The starting design is an 82-residue helical minibinder, modelled with its first three helices against a largely helical, hydrophobic face of a DUF4157 domain-containing protein from Micrococcaceae.

Target sequence: MTLRLRPGGVRYLRLQHLRRRLRRAHHLRRRSLTAGQRARQAANLANGSTLLGLAVAGAARTRLQRGPRGLVLAAGYGWPLPVAGAFTLGNVVLSRCSAEALLDRPELLGHEEKHCSQYAWCLGLPFIPLYLLAAGWSVLRTGNPGTGNVFERRAGLLAGGYPVHGKRVWS

Starting binder: MSEKEKKLRALVTIVATIKSFIKALKKFYGGNYPEEMEDIIDYFEEIDEDYIIEEFGDLSEEEKEDVREVFEEYKEELIEYL

In silico complex, binder last:
Amino acid sequence: MTLRLRPGGVRYLRLQHLRRRLRRAHHLRRRSLTAGQRARQAANLANGSTLLGLAVAGAARTRLQRGPRGLVLAAGYGWPLPVAGAFTLGNVVLSRCSAEALLDRPELLGHEEKHCSQYAWCLGLPFIPLYLLAAGWSVLRTGNPGTGNVFERRAGLLAGGYPVHGKRVWS
Amino acid sequence: MSEKEKKLRALVTIVATIKSFIKALKKFYGGNYPEEMEDIIDYFEEIDEDYIIEEFGDLSEEEKEDVREVFEEYKEELIEYL
């Protein structure tokens, strides 16, 4: 065994932190879905965005697990695109890290959950061209694809790693 | 057609198509949608030919007329798709 568990301090505190996260995730899973969460789940299944997400998750050989609030977590995403630590297709949140690590970052997971809702509100795959227009407009106005993008602003700029303020970029 | 005019027509066409889809979304929901969706709708509804002209600030009078003309042409074509 090449991995060494360091006794004491940091590893013990991480173990306690992990136990708290697991209890919180278990508690969330135990609660019934709200009517809005069920409607979102049904909408993204019906519009095909969740099926696309499951297809990508399968093709990328991710590990699937049930997430909170009707989400599906697809862990260990290894393809080079998109260039992101996590991204969402319908109710499927694909992540380069483990499901455990994603559940330990509730602000990031909440950010991706907002995109899940945006897929449903935009009736599925039409969300993608809307997002790309907003991203391109954001690049032109602020120099990055998130700060002026209404979808990223509503999902939480800081949680998504975008600056809150930007300068217009003229071409 | 010049390359600049081609790019401008493409941009205006994309914006006009998006705005038509936003109108369809509003009709589908009957005005009954969550606050976050309202912000999304407002964002795209604020983008029109005048907004494009004002936002880029350095358009010549010729370029402004090209934007308006493309919007008018696109509106007629979009009716056929809706």
């Amino acid at each position: 065994m090449t991995l060494r568990l360091r006794p004491g301090g940091v590893r013990y505190l991480r173990l306690q932190h992990l136990r708290r996260r697991l209890r919180r995730a278990h508690h969330l899973r135990r609660r019934s879905l709200t009517a809005g969460q069920r409607a979102r789940q049904a909408a993204n299944l019906a519009n095909g965005s969740t099926l696309l997400g499951l297809a990508v998750a399968g093709a990328a050989r991710t590990r699937l697990q049930r997430g909170p609030r009707g989400l599906v977590l697809a862990a260990g995403y290894g393809w080079p695109l998109p260039v992101a630590g996590a991204f969402t297709l319908g109710n499927v949140v694909l992540s380069r890290c483990s499901a455990e690590a994603l559940l330990d970052r509730p602000e990031l997971l909440g950010h991706e959950e907002k995109h899940c809702s945006q897929y449903a509100w935009c009736l599925g795959l039409p969300f993608i061209p809307l997002y790309l227009l907003a991203a391109g407009w954001s690049v032109l106005r602020t120099g990055n694809p998130g700060t002026g993008n209404v979808f990223e602003r509503r999902a939480g700029l800081l949680a998504g790693g975008y600056p809150v303020h930007g300068k217009r970029v003229w071409s | 057609m010049s390359e600049k005019e081609k790019k401008l027509r493409a941009l205006v066409t994309i914006v006009a198509t998006i705005k038509s889809f936003i109108k369809a979304l509003k009709k589908f929901y009957g005005g009954n949608y969550p606050e976050e969706m309202e912000d999304i709708i407002d964002y795209f509804e604020e983008i029109d030919e005048d907004y494009i002209i004002e936002e880029f600030g350095d358009l010549s009078e010729e370029e402004k007329e090209d934007v308006r003309e493309v919007f008018e042409e696109y509106k007629e074509e979009l009716i056929e798709y809706l």

The binder's helix 1 lies along the target's L123, P126, L130 and L133. Helix 2 covers the target's W121, V150 and F151 and forms salt bridges with K114 and R154, while helix 3 reaches W137, R141 and W170.

All structures and outcomes here come from computation, and none is measured by experiment. Each variant makes one mutation in the binder and is compared with the baseline, the best design up to that point.

Q: The binder's I79, in helix 4, has no lasting contact with the target. Up, down, or flat: predicted binding after I79E?

A: Up. E79 makes no lasting contact either, so the interface does not explain the gain. A charged side chain may simply suit this part of the binder better. I79E joins the baseline.

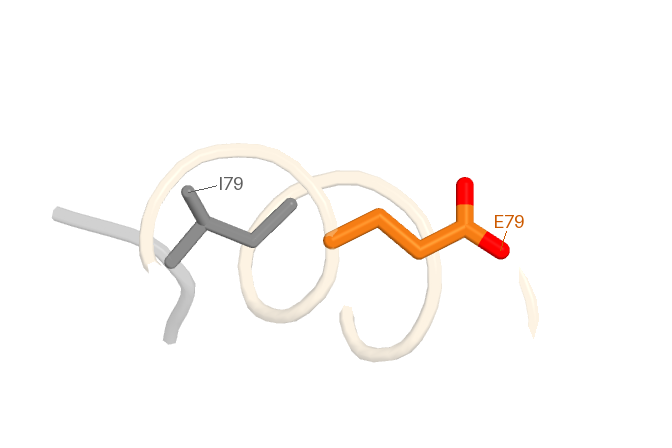
I79E, with the old binder overlaid on the new pose, the old side chain gray and the new one orange; target residues, blue in these close-ups, are too distant to appear. Only one of the repeated predictions is pictured each time, with dashes for its possible hydrogen bonds; a bond that most other predictions lack is treated as absent in the text.

Q: The binder's Y29, in helix 1, hydrogen-bonds to the backbone of the target's W121. Is the Y29F variant predicted to bind worse?

A: Yes, far worse, and it cannot be placed on the target with confidence. Phenylalanine keeps the ring but lacks the hydroxyl, which suggests that the hydrogen bond helps anchor this end of the helix. Y29 stays.

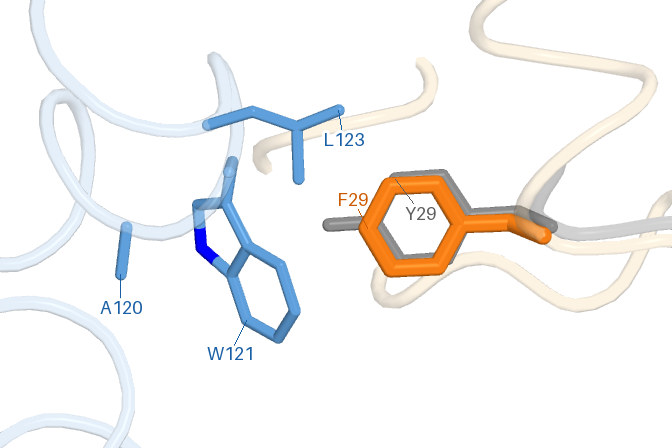
Y29F beside the target's A120, W121 and L123.

Q: The binder's E54, in helix 3, only grazes the target's W170. For predicted binding, is E54Q an upgrade or a downgrade?

A: Neither; a sideways move. Q54 has no persistent contact, and the binder's F56 loses touch with the target's W137. The charge at this peripheral position seems to matter little, and the baseline keeps E54.

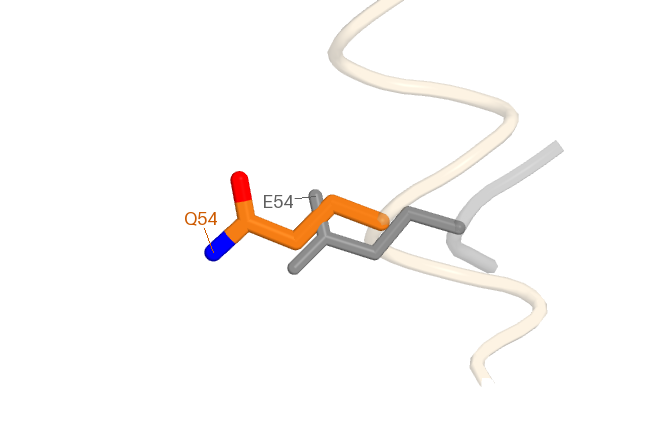
E54Q, with no target residue near enough to show.

Q: The binder's L11, in helix 1, holds no consistent contact with the target. Up, down, or flat: modelled binding after L11A?

A: Up. The pose shifts, A11 rests against the target's W137, and the binder's I14 gains contacts with L133, G136 and W137, although a few contacts elsewhere are lost. The smaller side chain probably lets helix 1 settle closer to the bulky tryptophan. L11A is carried forward.

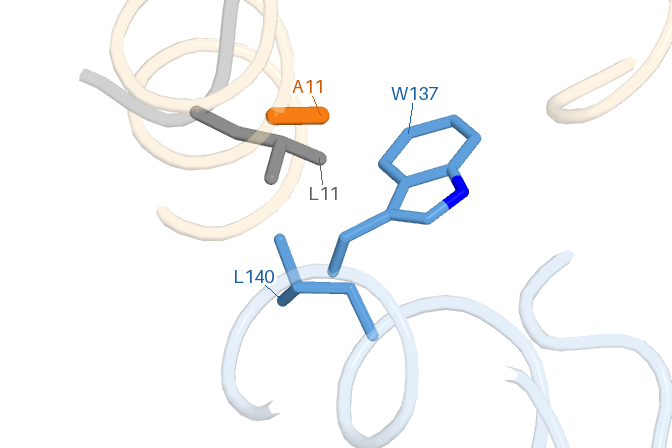
L11A near the target's W137 and L140, with the old binder overlaid on the new pose.

Q: The binder's I14 now sits against the target's L133, G136 and W137. Is the I14M variant expected to bind worse?

A: Yes, far worse. M14 keeps only L133, and the binder's F21 trades the target's P129 and L133 for P126. Compact, branched isoleucine plausibly fits the hollow over the glycine better than long, flexible methionine does. I14 stays.

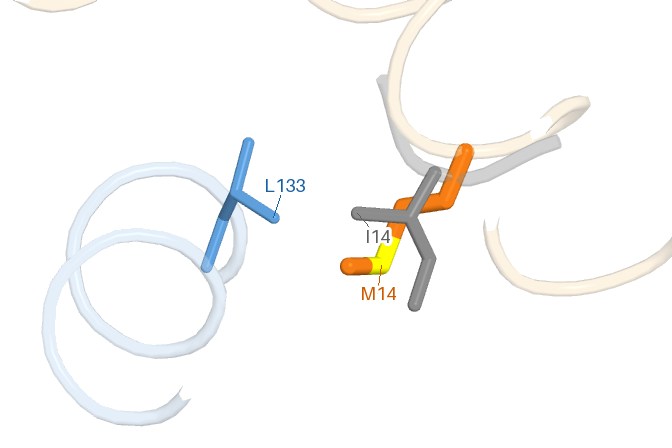
I14M beside the target's L133, with the old binder overlaid on the new pose.

Q: The binder's A11 touches the target's W137. For computed binding, is A11Y an upgrade or a downgrade?

A: A large downgrade. Y11 finds no stable partner, the binder's I14 comes away from G136 and W137, and its V15 also loses W137. Like the original leucine, tyrosine appears too big to allow the close approach of helix 1. The baseline keeps A11.

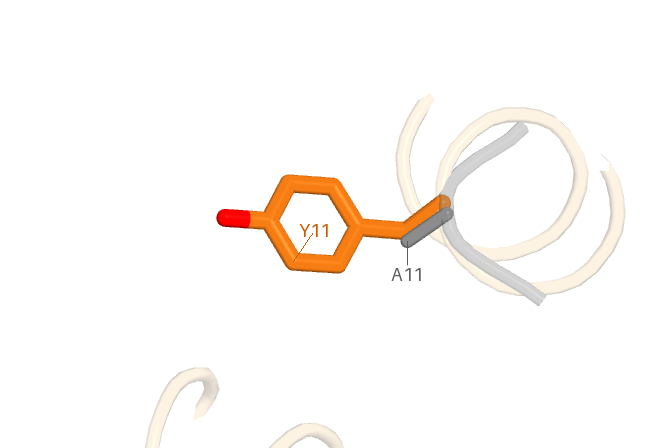
A11Y, with the old binder overlaid on the new pose and no target residue close enough to draw.

Q: Again the binder's A11 lies against the target's W137. Up, down, or flat: predicted binding after A11S?

A: Flat. S11 keeps the contact with W137. Alanine and serine both fare better here than leucine or tyrosine, so size seems to count for more than polarity. With nothing gained, A11 stays.

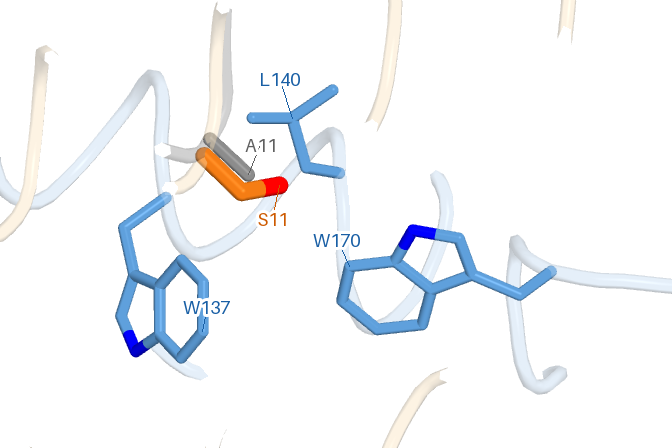
A11S among the target's W137, L140 and W170.

Q: The binder's I40, in helix 2, nestles against the target's V150 and F151. Is the I40V variant predicted to bind worse?

A: No, about equally. V40 reaches both residues, while the binder's Y29 gains a packing contact with W121 and its F44 loses F151. In this setting the interface apparently absorbs the loss of one methyl group. I40 is retained.

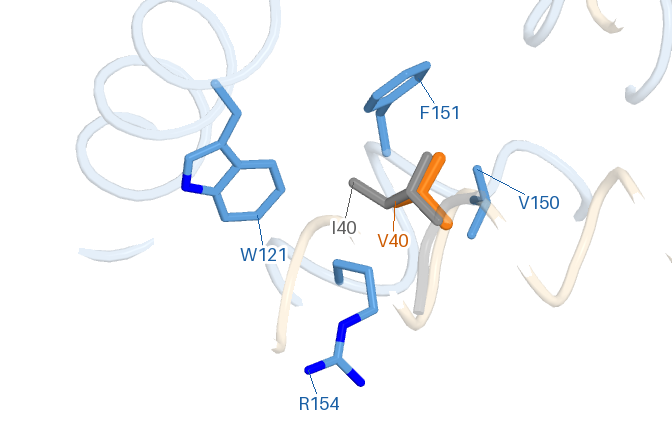
I40V among the target's W121, V150, F151 and R154.

Q: The binder's F21, in helix 1, spans the target's P129, L130 and L133. For modelled binding, is F21V an upgrade or a downgrade?

A: A downgrade. V21 reaches only L130, and the binder's F44 loses the target's F151. Valine is hydrophobic too, but probably too short to cover the patch that the ring does. F21 stays.

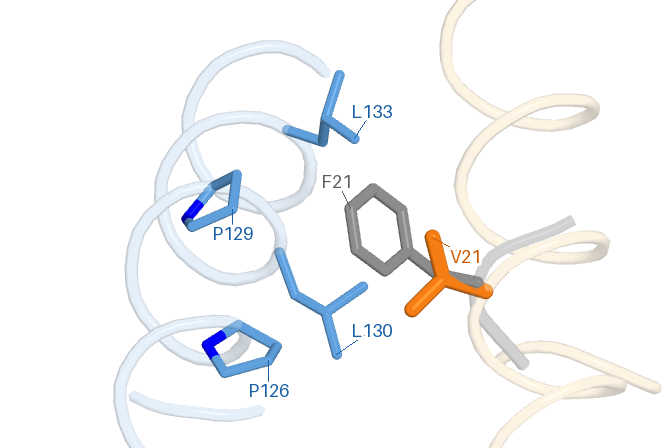
F21V facing the target's P126, P129, L130 and L133.

Q: The binder's K75, in helix 4, makes no sustained contact with the target. Up, down, or flat: computed binding after K75L?

A: Flat. L75 does not engage the target either, so the added hydrophobic surface presumably has nothing there to bury itself against. The baseline is unchanged.

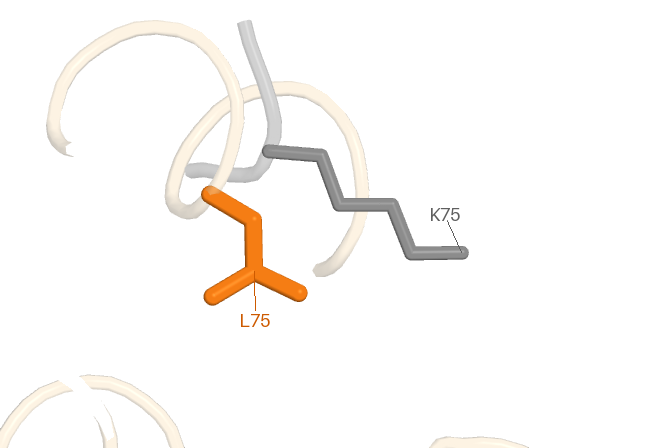
K75L, with no target residue within drawing distance.

Q: The binder's Y43, in helix 2, leans on the target's V150. Is the Y43M variant expected to bind worse?

A: No, better. M43 keeps V150 and adds R153 and R154, though the binder's A11 loses its contact with W137. Arginine has a hydrocarbon stretch below its charged tip, and flexible methionine may lie along such stretches more easily than a rigid ring. Y43M enters the baseline.

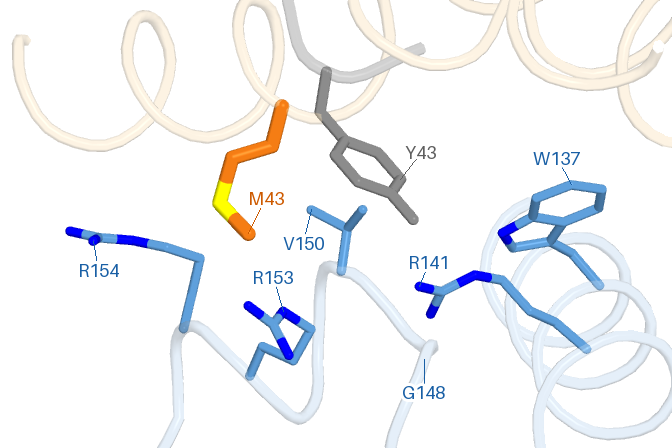
Y43M with the target's W137, R141, G148, V150, R153 and R154.

Q: With M43 in place, the binder's I40 contacts the target's W121, V150, F151 and R154. For predicted binding, is I40V on this baseline an upgrade or a downgrade?

A: A large downgrade, with no reliable pose for the complex. The same mutation was neutral alongside Y43. Isoleucine now has a broader footprint, so the interface may depend more on its extra bulk once the neighboring tyrosine is gone. A tolerated mutation need not stay tolerated when its surroundings change. I40 stays.

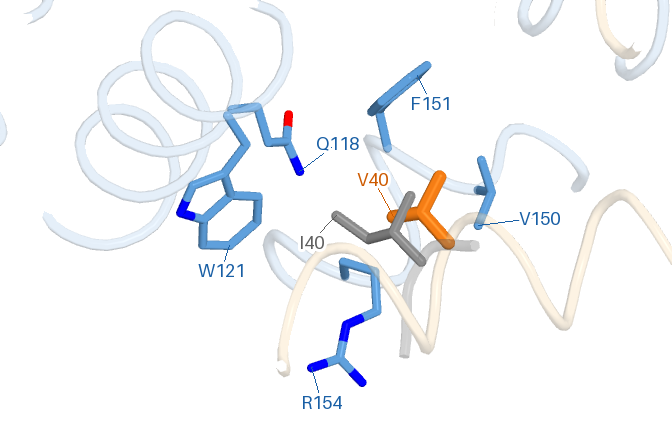
I40V with the target's Q118, W121, V150, F151 and R154.

Q: The binder's E55, in helix 3, forms a salt bridge with the target's R141 and lies against W170. Up, down, or flat: modelled binding after E55L?

A: Down, by a lot. L55 merely brushes L140, and the pose shifts. Helix 2 picks up some contacts, but the binder's A10 loses L140 and its I14 loses L133 and G136. Leucine cannot pair with arginine's charge, and that pairing likely helps hold the whole binder in register. E55 is kept.

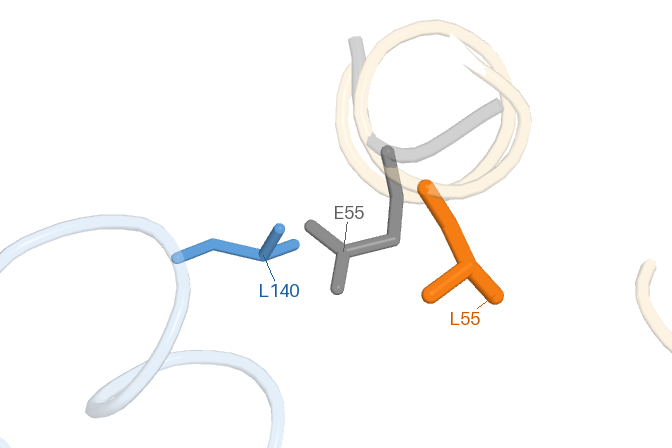
E55L near the target's L140, with the old binder overlaid on the new pose.

Q: The binder's A24, in helix 1, has no regular contact with the target. Is the A24L variant predicted to bind worse?

A: No, about equally. Even the longer L24 gains no hold on the target, which suggests that this position lies outside the binding face despite its interface neighbors. A24 stays.

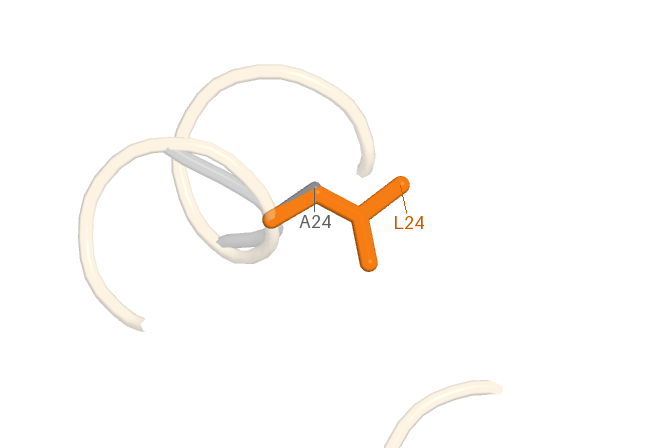
A24L, with no target residue close enough to appear.

Q: The binder's I47, in the loop after helix 2, rests on the target's W137. For computed binding, is I47L an upgrade or a downgrade?

A: A downgrade. L47 still touches W137, but the binder's I52 loses that residue and its Y51 no longer lies against R141. Leucine matches isoleucine in size but branches differently, which may nudge the start of helix 3 out of place. I47 stays.

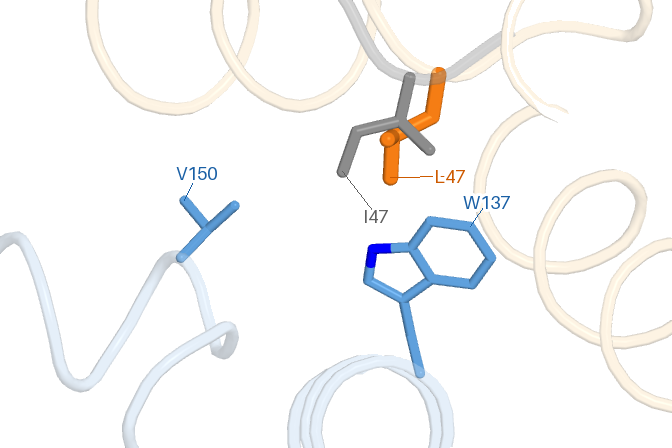
I47L beside the target's W137 and V150.

Q: The binder's E38, in helix 2, has no enduring contact with the target. Up, down, or flat: predicted binding after E38S?

A: Flat. S38 stays clear of the target as well, so this position probably asks little of charge or length. The baseline keeps E38.

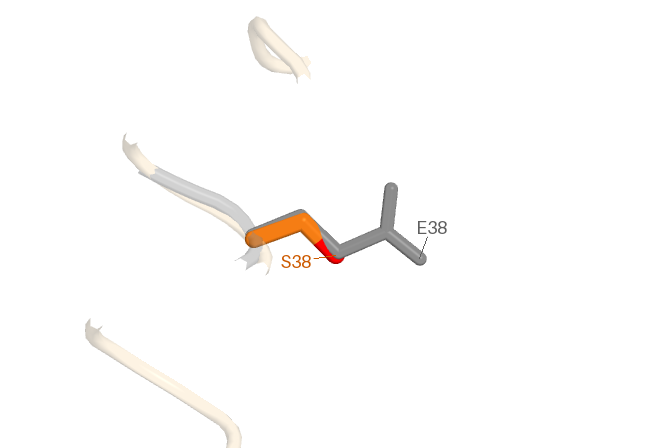
E38S, with no target residue near enough to draw.

Q: The binder's A10, in helix 1, sits against the target's L140. Is the A10F variant expected to bind worse?

A: Yes, far worse, and no dependable pose emerges. A ring probably cannot fit where the two helices come so close, echoing the result for tyrosine at position 11. A10 stays.

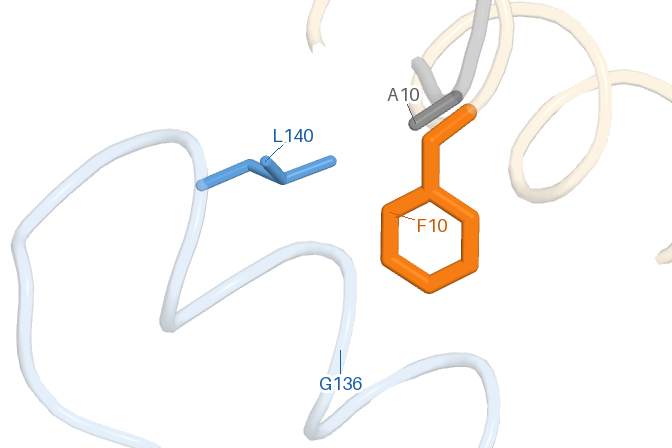
A10F next to the target's G136 and L140.

The best design overall carries I79E, L11A and Y43M. It is predicted to bind far better than the starting design, and its modelled interface is a confident one.

Final binder: MSEKEKKLRAAVTIVATIKSFIKALKKFYGGNYPEEMEDIIDMFEEIDEDYIIEEFGDLSEEEKEDVREVFEEYKEELEEYL

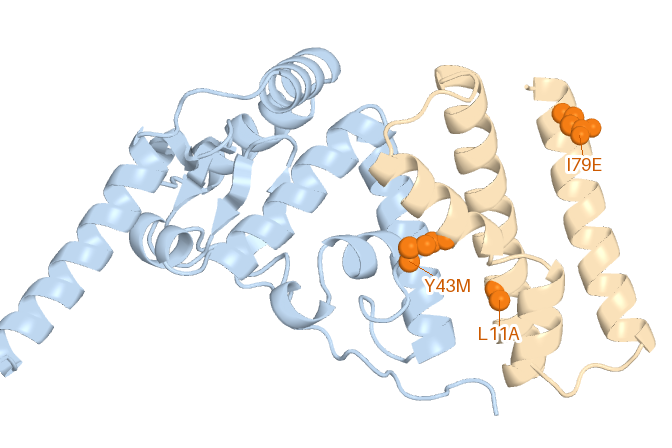
The final complex, with the target pale blue, the binder pale orange and the side chains that differ from the start as orange spheres.

For this target, the predictions favor a closely fitted hydrophobic surface held by a few polar anchors. Helix 1 of the binder does best with small residues near the target's W137 and L140: alanine at 10, and alanine or serine at 11. It then needs isoleucine at 14, over the target's L133, G136 and W137, and a broad side chain such as phenylalanine at 21, across P129, L130 and L133.

Around the target's V150, F151 and R154, the predictions favor methionine at binder position 43 together with isoleucine at 40. In the loop, isoleucine at 47 suits W137 better than leucine does. The polar anchors to keep are the binder's Y29, bonded to the W121 backbone, and E55, paired with R141. Binder residues I18, L25, D39, F44 and Y51 also line the modelled interface, but their importance is untested.

The changes to avoid, by these predictions, are bulk at 10 or 11, methionine at 14, valine at 21 or at 40 beside M43, and loss of either anchor's polar group. The mutations tried at the outlying positions 24, 38, 54 and 75 make little difference, while glutamate at 79 is favored for reasons the contacts do not reveal.